Antibody Fv variants against an Enterobacteriaceae ATPase

The target was an ATPase from Enterobacteriaceae, possibly a single domain of it: MHQSGSVSLCRSAISVLVATALYSPIALASTVEYGETVDGVGLEKDIQLVYGTANNTKINPGGEQHIKEFGVSSNTEINGGYQYIEMNGTAEYSVLNDGYQIVQMGGAVNQTTLNNGVLQVYGARLAP

The starting antibody Fv, numbered sequentially along each chain, was: VH: QVQLVQSGAEVKKPGASVKVSCKGSGYDFQYSDIHWVRQAPGQRLEWIGEIFLHGGIKKYNQKFKGRVTLTVDISASTAYMELSSLRSEDTAVYYCARIPVGSEVDIWGQGTLVTVSS VL: DVVMTQSPLSLPVTPGEPASISCRSSQSLLYRGGYNFLNWYLQKPGQSPQLLIYGASNRDSGVPDRFSGSGSGTDFTLKISRVEAEDVGVYYCMQKLHYPPTFGQGTKVEIK

Backbone model:
């Protein structure tokens, strides 16, 4: 794992391992129910509905996370794909590297880091 | 202005299947959760299941799992509920609905009477 | 399943008088943010259910202010301050926190 930005020699063969296969866990739950918490789910061609709590979700291209009313996501990494925040849903500490964070009317977003991608807000509350 | 319009009443024999349609209009249908609820004569309302129309994600009441199939045709703005292996106790009015947790508008279809008799 | 118990099951009222309906849940409906996952519905004769109260105490749009909801956790109350003829029907409480969502038995309100 390279954490400090130091990348060594075998980049063409190894980079695939870091970005795609080894750390894209299969999402087993399509719905995070009220009162449930899931952690570390990767979304690739998957849709996750969050009524409960989703921590450390990675939204990759083709993935979607829909934060429903009173649902909470924390520390979501958006690397392509879509995060939708519905009325009274909350996303905290999201990192937008590519793709979309879409805040629908009444949705709440707190402390999103915008590196690249698109943040769209439709009459929602943004917490500075 | 938002409506859910259901298919008409049906009479079925025990062992048959029924498929009830629920057509939405006046809102962005594809981002809705559609619930199915039934009411047998003189009985309380009973939740059957729900489908999130974007992606077709489904939840079922375990009481009906194995006999109920929820589907959607997004291009037709129509959700479907199919109930198989019908019994006389399945005689009920079946509703599709958007049942809010909080701020969303409550919308119910007009109901579809399904009568199961020999 | 979470059992929703309403009382009374039959409530004859005189127009202009108050009405009160109790709903008890076998499990707490209180969620984060202090929100209670309790809805009240009215089903008028021959009609689909219509939402009156969501989140235990919030009136749905267009619902007259003579309707009010209260309670938290397991015990909830719907009050009608002055019953009108158009208020007749069956009132249901419904919980949506615990799967499957469940309804109370219903309280039939009718003019006596």
């Amino acid at each position: 794992m390279h954490q400090s930005g130091s990348v060594s020699l075998c980049r063409s063969a190894i980079s695939v391992l870091v970005a795609t296969a080894l750390y894209s866990p299969i999402a087993l739950a399509s719905t995070v129910e009220y009162g449930e918490t899931v952690d570390g789910v990767g979304l690739e061609k998957d849709i996750q509905l969050v009524y409960g709590t989703a921590n450390n979700t990675k939204i990759n291209p083709g993935g979607e996370q829909h934060i429903k009313e009173f649902g909470v996501s924390s520390n979501t990494e958006i690397n392509g794909g879509y995060q939708y925040i519905e009325m009274n849903g909350t996303a905290e500490y999201s990192v937008l590297n590519d793709g979309y964070q879409i805040v629908q009317m009444g949705g709440a977003v707190n402390q999103t880091t915008l590196n690249n991608g698109v943040l769209q807000v439709y009459g929602a509350r943004l917490a500075p | 202005q938002v409506q859910l319009v259901q298919s008409g009443a049906e009479v079925k024999k025990p062992g048959a299947s029924v498929k009830v349609s629920c057509k939405g209009s006046g809102y962005d249908f594809q981002y809705s959760d559609i619930h199915w609820v039934r009411q047998a004569p003189g009985q309380r309302l009973e939740w059957i299941g729900e489908i999130f129309l974007h992606g077709g994600i489904k939840k079922y009441n375990q009481k009906f799992k194995g006999r109920v199939t929820l589907t959607v045709d997004i291009s037709a703005s129509t959700a479907y509920m199919e109930l198989s292996s019908l019994r006389s106790e399945d005689t009920a009015v079946y509703y599709c609905a958007r049942i809010p947790v909080g701020s969303e508008v409550d919308i119910w279809g007009q109901g579809t009477l399904v009568t199961v008799s020999s | 399943d979470v059992v929703m118990t309403q009382s009374p099951l039959s409530l004859p009222v005189t127009p202009g008088e108050p009405a009160s309906i109790s709903c008890r849940s076998s499990q707490s409906l209180l969620y984060r943010g202090g929100y209670n996952f309790l809805n009240w519905y009215l089903q008028k004769p021959g009609q689909s259910p219509q939402l009156l109260i969501y989140g235990a105490s919030n009136r749905d749009s267009g619902v007259p202010d003579r309707f009010s909801g209260s309670g938290s956790g397991t015990d909830f109350t719907l009050k009608i301050s002055r019953v009108e003829a158009e208020d007749v029907g069956v009132y249901y409480c419904m919980q949506k926190l615990h799967y499957p969502p469940t309804f109370g038995q219903g309280t039939k309100v009718e003019i006596k």

Every structure and every effect on binding described here was predicted by computer, and none was measured.

1. The first variant combined heavy H54Y with light R32A. In the starting design, the initial reference, heavy His54 lay against target Ile47 and Glu64 and hydrogen-bonded to the latter. Light Arg32 hydrogen-bonded to target Thr53 and the backbone of Gly52 and Phe70, and leaned on Val72. The pair was predicted to weaken binding. No reliable pose emerged, but alanine could not have supplied the arginine's hydrogen bonds, and tyrosine may have been too long for the histidine's place.

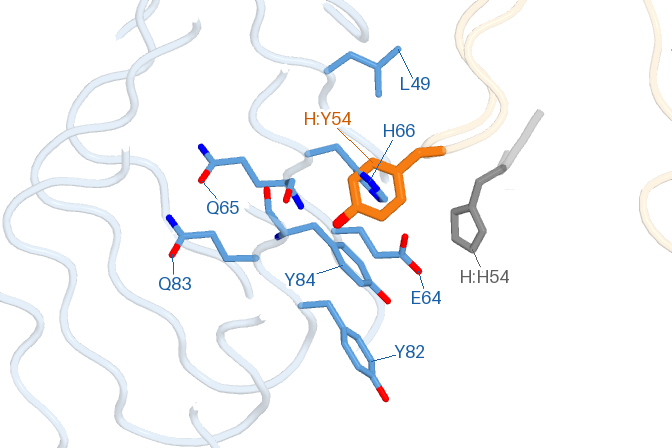
Heavy H54Y is overlaid on the reference pose near target Glu64, His66 and Tyr84, with the old side chain gray, the new one orange and target residues blue. Here and below, any dashes link polar atoms that lie close in one sampled model; the description keeps to bonds found in a majority of the models.

2. Heavy G55L and light Y99N replaced residues that only grazed target Ile47 and Glu33, respectively. The modelled interface deteriorated, and the antibody could not be placed with confidence. Glycine fits tight turns, so leucine may have crowded or strained the second heavy loop, although it was not tested alone.

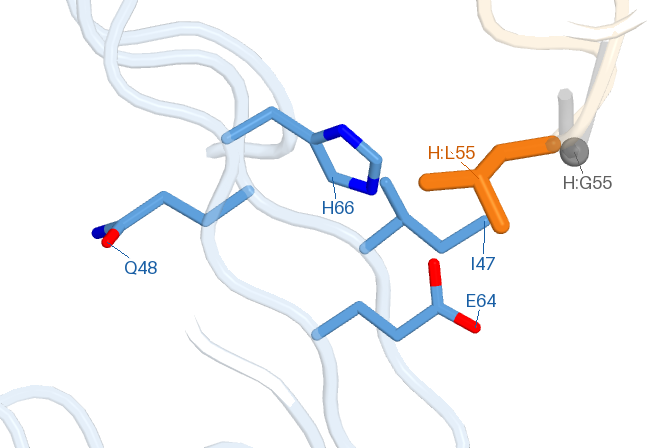
Heavy G55L is overlaid on the reference pose beside target Ile47, Gln48, Glu64 and His66.

3. Next came heavy S103G with light Y31P. The serine brushed target Glu69, Met87 and Asn88, while the tyrosine rested on target Tyr34 and Phe70 and hydrogen-bonded to the backbone of Gly35 and Tyr51. Binding was predicted to weaken. The pose was uncertain, but proline lacks both the aromatic ring and the hydroxyl, and it may also have bent the first light loop.

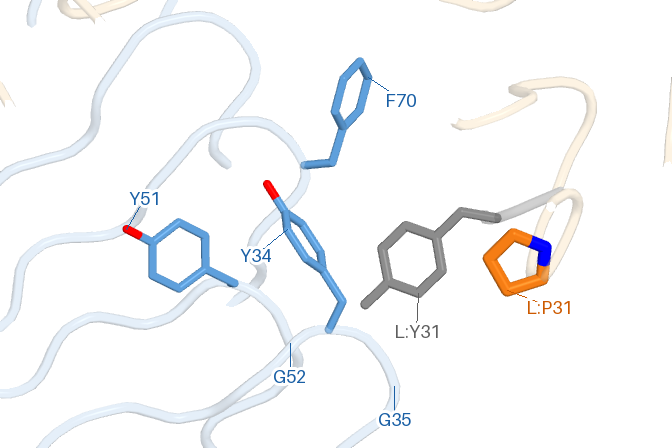
Light Y31P is superimposed on the reference pose among target Tyr34, Gly35, Tyr51 and Phe70.

4. Heavy F52W and G55I both fell in the second heavy loop, where Phe52 sat against target Leu49 and His66, and Gly55 skimmed target Ile47. This variant was predicted to weaken binding and gave no dependable pose. Both replacements added bulk, perhaps more than this part of the interface could accommodate.

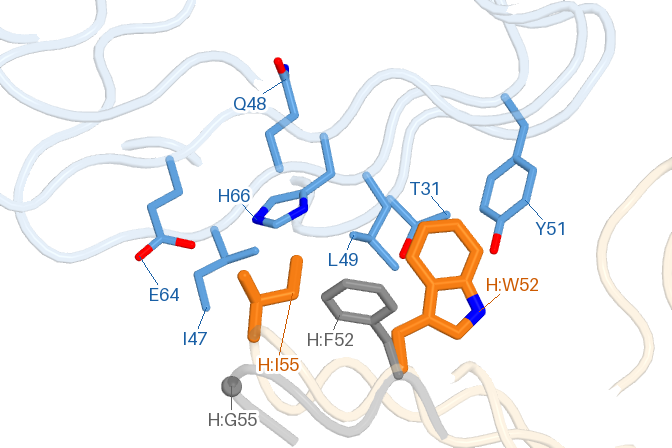
Heavy F52W and G55I are overlaid on the reference pose near target Ile47, Leu49 and His66.

5. Heavy D33I was paired with heavy I57V. The aspartate formed a salt bridge with target Lys68 and a hydrogen bond with Tyr51, and the isoleucine nestled against target Ile47 and Leu49. The modelled interface deteriorated, leaving no trustworthy pose. Losing the charge opposite the lysine was a plausible cause, as was the shorter hydrophobic reach of valine.

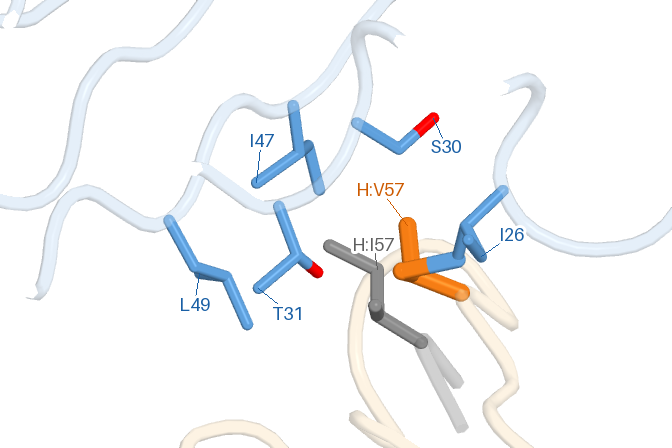
Heavy I57V is shown with target Thr31, Ile47 and Leu49.

6. This variant carried heavy E50I, I57V and S103M. The glutamate hydrogen-bonded to target Tyr51, the isoleucine covered target Ile47 and Leu49, and the serine lightly touched target Glu69, Met87 and Asn88. Together the replacements were predicted to weaken binding, so the starting design remained the reference. No clear pose explained the result. Heavy I57V was shared with the previous variant, which made it a suspect without isolating it.

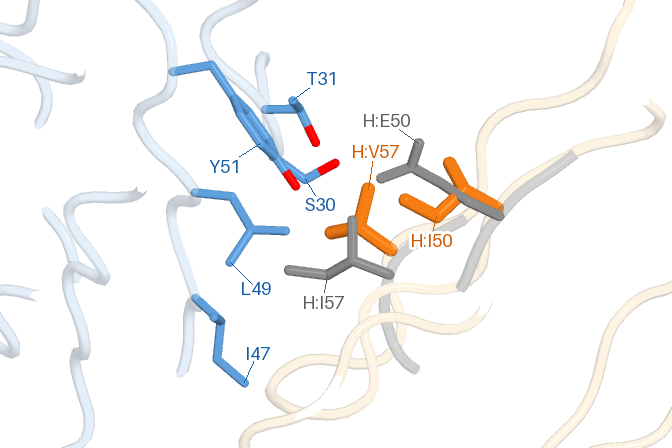
Heavy I57V and E50I are superimposed on the reference pose near target Ile47, Leu49 and Tyr51.

7. Light G33Y came with light Y99N. The glycine had no consistent target contact, and the tyrosine only just reached target Glu33. The modelled interface improved greatly, and this variant became the reference. The new light Tyr33 lay against target Phe70, and light Asn99 hydrogen-bonded to target Glu33. Added aromatic contact and a better-placed polar group could both have helped. Since Y99N also appeared in variant 2, heavy G55L now looked the likelier source of that loss.

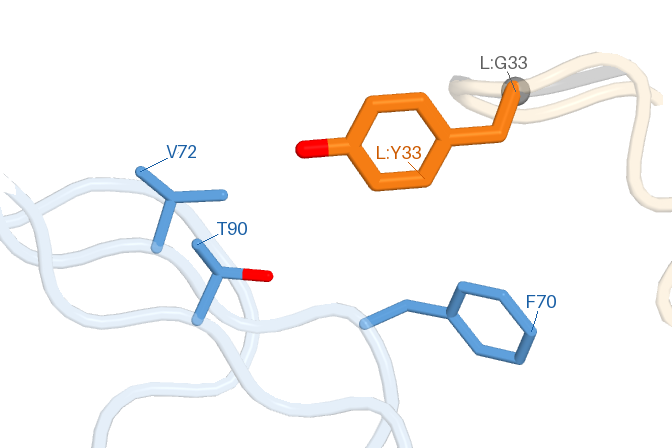
Light G33Y is shown near target Phe70, Val72 and Thr90, with the old binder overlaid on the new pose.

8. Heavy Q30I altered a residue with no lasting target contact, and light Y33N replaced the tyrosine resting on target Phe70. Predicted binding was essentially unchanged, and the reference was kept. The pose shifted, and the asparagine merely grazed target Phe70. Light Tyr31 traded contact with that ring for target Gly35, and light Arg32 lost its bonds to the target backbone. These losses did not explain the level outcome, which suggested that a ring at light position 33 was not essential.

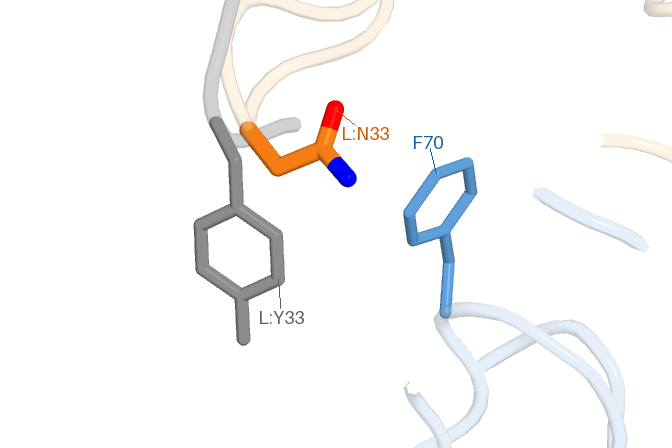
Light Y33N is shown beside target Phe70, with the old binder overlaid on the new pose.

9. Heavy K58T and D106A removed charges from the second and third heavy loops, at positions with no regular target contact. They were predicted to strengthen binding, and both entered the reference. Neither new residue engaged the target. Heavy Glu104 settled against the like-charged target Glu69, and light Tyr31 lost contact with target Phe70. The contacts did not account for the gain, which may have come indirectly through loop shape.

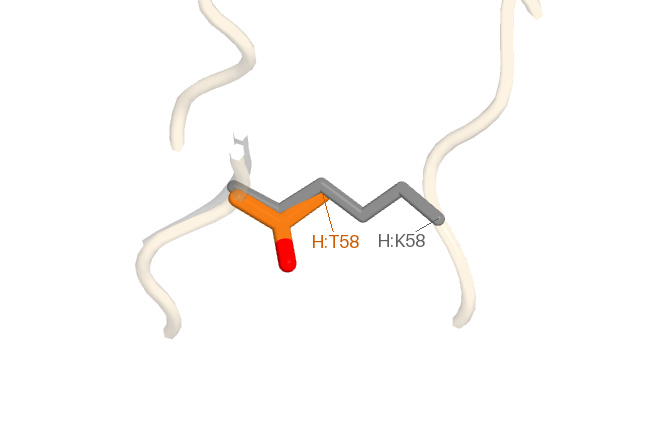
Heavy K58T is shown with no target residue close enough to draw.

10. Heavy S103N was combined with light R32G and K96L. The serine skimmed target Glu69, Met87 and Asn88, and the lysine brushed target Tyr34. The arginine still bonded to target Gly52, Thr53 and Phe70 and lay along Val72. The modelled interface deteriorated. Light Gly32 kept none of those contacts, and neighboring light Tyr33 came away from target Phe70, while the other replaced positions stayed marginal. Loss of the arginine was therefore the likeliest cause, consistent with variant 1.

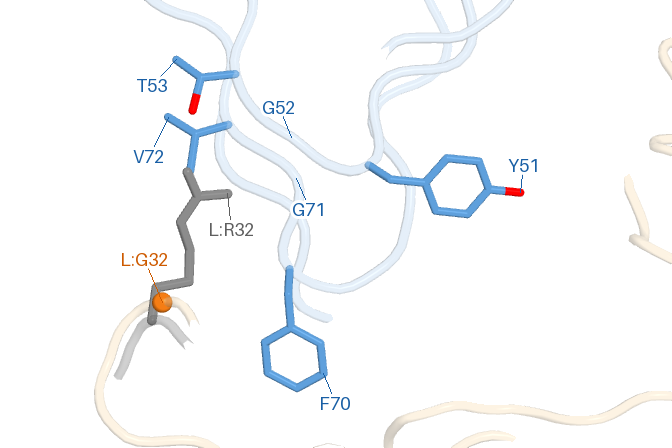
Light R32G is shown with target Gly52, Thr53, Phe70 and Val72.

11. Heavy D33T, heavy F52N and light N99K were made together. The aspartate bridged to target Lys68 while sitting near Glu86, the phenylalanine covered target Leu49 and His66, and the asparagine hydrogen-bonded to target Glu33. Binding was predicted to weaken sharply, and no credible pose remained. Giving up a salt bridge and a hydrophobic contact at once was probably costly, though the share of each replacement was unknown.

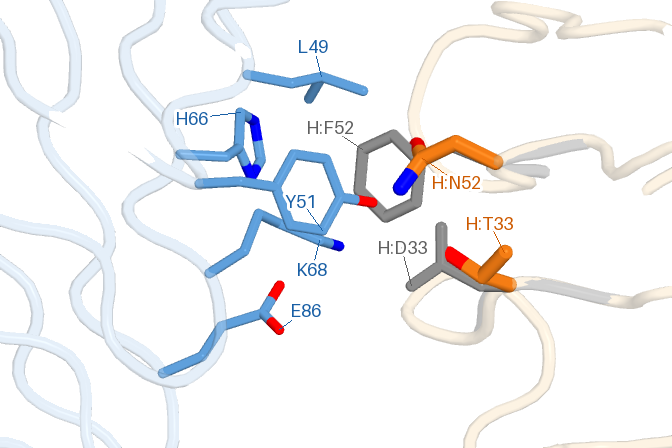
Heavy F52N and D33T are overlaid on the reference pose near target Leu49, His66, Lys68 and Glu86.

12. Heavy T58P changed a residue without a stable target partner, and light K96R changed one at the edge of target Tyr34. The modelled interface held about level, and neither replacement was retained. Proline likewise made no stable contact, and arginine kept the lysine's charge and faint touch. Elsewhere, heavy Tyr31 gained contact with target Tyr84, and heavy Glu104 ceased to rest on target Glu69. Both replaced positions appeared peripheral.

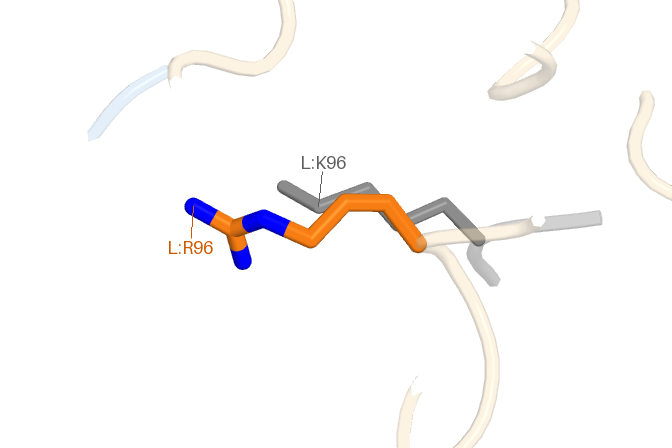
Light K96R is shown with no target residue within drawing range.

13. Heavy H54I was tried with light K96F. The histidine pressed against target Glu64 and hydrogen-bonded to it, while the lysine grazed target Tyr34. The modelled interface deteriorated severely. Heavy Ile54 touched target Leu17 and His66 instead, and light Phe96 remained marginal. Heavy Asp33 lost its salt bridge and heavy Phe52 left target His66, although light Tyr31 regained contacts with target Tyr51 and Phe70. Removing the glutamate's polar partner probably unsettled the surrounding heavy-chain contacts.

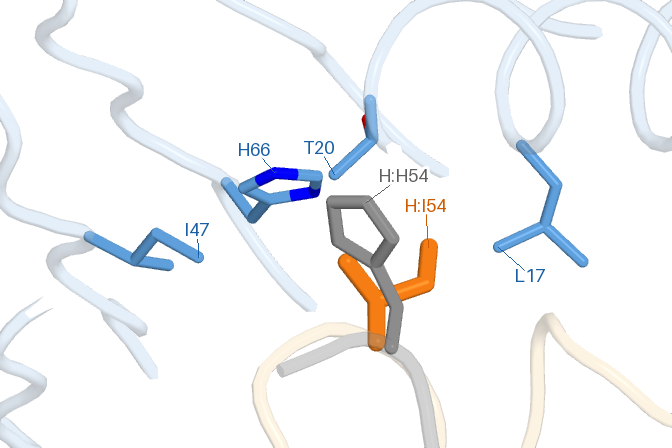
Heavy H54I is shown near target Leu17, Ile47 and His66, with the old binder overlaid on the new pose.

14. This variant joined heavy Q30I and E50D with light D60A. Of the old residues, only heavy Glu50 reached the target, faintly, at Tyr51. The combination was predicted to strengthen binding and became the reference. None of the new side chains made a lasting target contact, but heavy Tyr31 met target Tyr84, and the backbone of heavy Gly102 hydrogen-bonded to target Asn88. Heavy Glu104 also withdrew from target Glu69 and Glu86. Reduced repulsion may have helped, though variant 9 had improved even as Glu104 approached target Glu69.

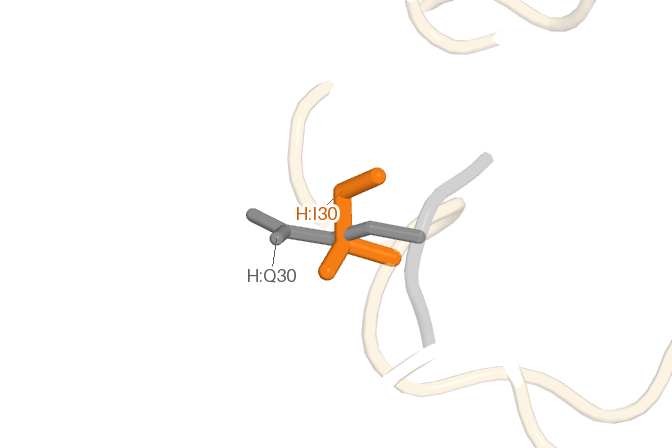
Heavy Q30I is shown with no target residue near enough to appear.

15. Light Y31I and Y35F both lay in the first light loop. There Tyr31 leaned on target Tyr34 and hydrogen-bonded to the backbone of target Gly35, while light Tyr35 rested on target Phe70. A large deterioration of the modelled interface followed. Both new residues touched target Phe70, but the pose shifted, and light Arg32 lost its bonds to the target backbone and its contact with Val72. Since phenylalanine preserved its predecessor's contact, Y31I was the more probable cause.

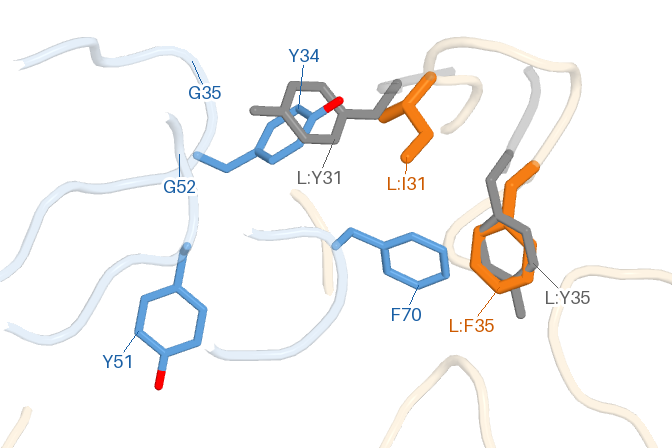
Light Y31I and Y35F are shown with target Tyr34, Gly35, Gly52 and Phe70.

16. Heavy H54N and V101H were accompanied by light Y35W. The histidine bonded to target Glu64, the valine's backbone bonded to target Glu69, and the tyrosine lay on target Phe70. These replacements were predicted to weaken binding greatly. Heavy Asn54 only brushed target Ile47, Glu64 and His66. Heavy His101 kept the backbone bond and added contacts with target Tyr34, Glu69 and Phe70, and light Trp35 stayed on Phe70. Asparagine may have been too short to bond to the glutamate, although strain from the larger rings could not be excluded.

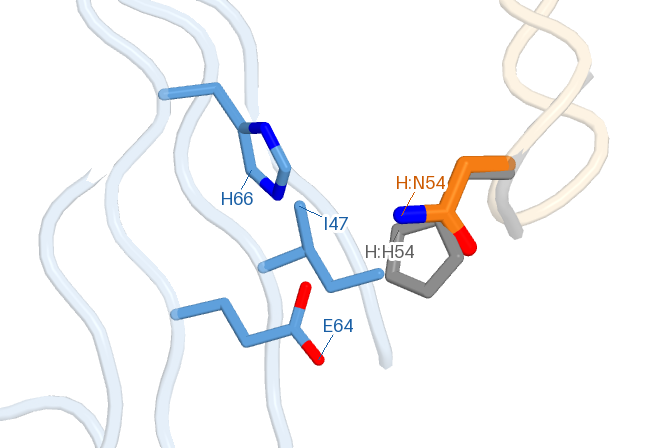
Heavy H54N is shown with target Ile47, Glu64 and His66.

17. Heavy Y31R and F52S replaced rings that both touched target His66, the tyrosine also meeting target Tyr84 and the phenylalanine target Leu49. The modelled interface deteriorated markedly, and the reference stood. The arginine scarcely reached target Gln104, and the serine only grazed target Lys68. Heavy His54 now leaned on target His66 and Tyr84 instead of Glu64. Polar side chains apparently could not replace the broad aromatic surfaces.

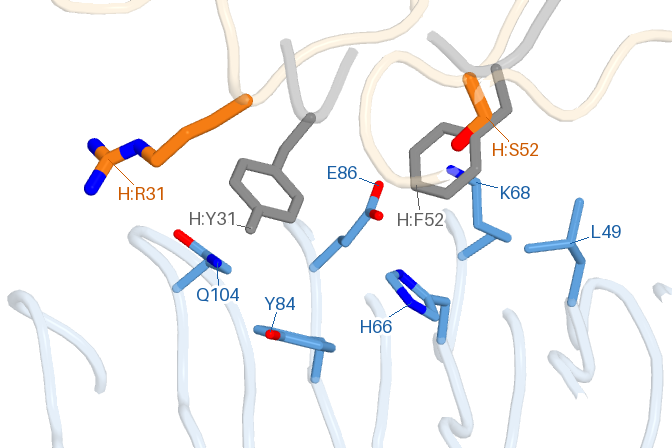
Heavy Y31R and F52S are shown with target Leu49, His66, Lys68, Tyr84 and Gln104.

The best design overall was variant 14, which carried heavy Q30I, E50D, K58T and D106A with light G33Y, D60A and Y99N. Its interface was modelled with confidence, and it was predicted to bind far more strongly than the starting design. Its sequence was: VH: QVQLVQSGAEVKKPGASVKVSCKGSGYDFIYSDIHWVRQAPGQRLEWIGDIFLHGGITKYNQKFKGRVTLTVDISASTAYMELSSLRSEDTAVYYCARIPVGSEVAIWGQGTLVTVSS VL: DVVMTQSPLSLPVTPGEPASISCRSSQSLLYRYGYNFLNWYLQKPGQSPQLLIYGASNRASGVPDRFSGSGSGTDFTLKISRVEAEDVGVYYCMQKLHNPPTFGQGTKVEIK

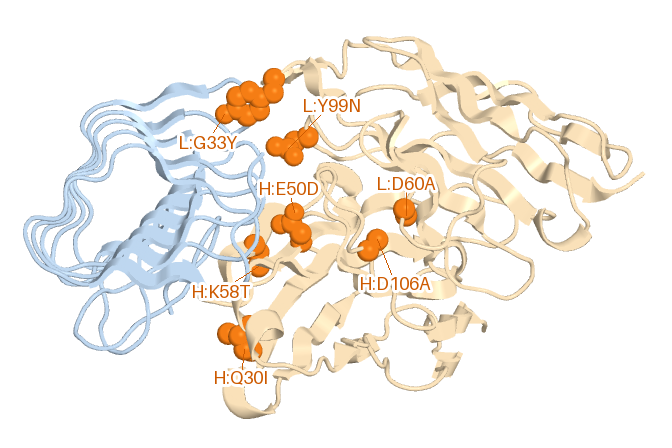
The whole final complex is shown with the target pale blue, the binder pale orange and the side chains that differ from the start as orange spheres.

Because replacements always came in groups, the preference at any one position remained an inference. On the light chain, the predictions favored Tyr31, with a ring for target Tyr34 and a hydrogen bond to the target backbone, and Arg32, a long donor reaching target Gly52, Thr53 and Phe70. Aromatic light Tyr33, Tyr35 and Phe37 gathered around target Phe70, although position 33 also tolerated asparagine. Small, polar light Asn99 suited target Glu33.

On the heavy chain, the predictions favored aromatic Tyr31 and Phe52 over target Leu49, His66 and Tyr84, hydrogen-bonding His54 at target Glu64, and acidic Asp33 opposite target Lys68. Hydrophobic heavy Ile57 covered target Ala29, Ile47 and Leu49, and the backbone of the third heavy loop bonded to target Glu69 and Asn88. Heavy Lys59, never varied, formed a salt bridge with target Glu33.

The predictions disfavored variants that put bulk at heavy Gly55, removed the charge of heavy Asp33, or replaced heavy Phe52, heavy His54, light Tyr31 or light Arg32. They favored keeping that aromatic and hydrogen-bonding core intact while varying the positions at its edge.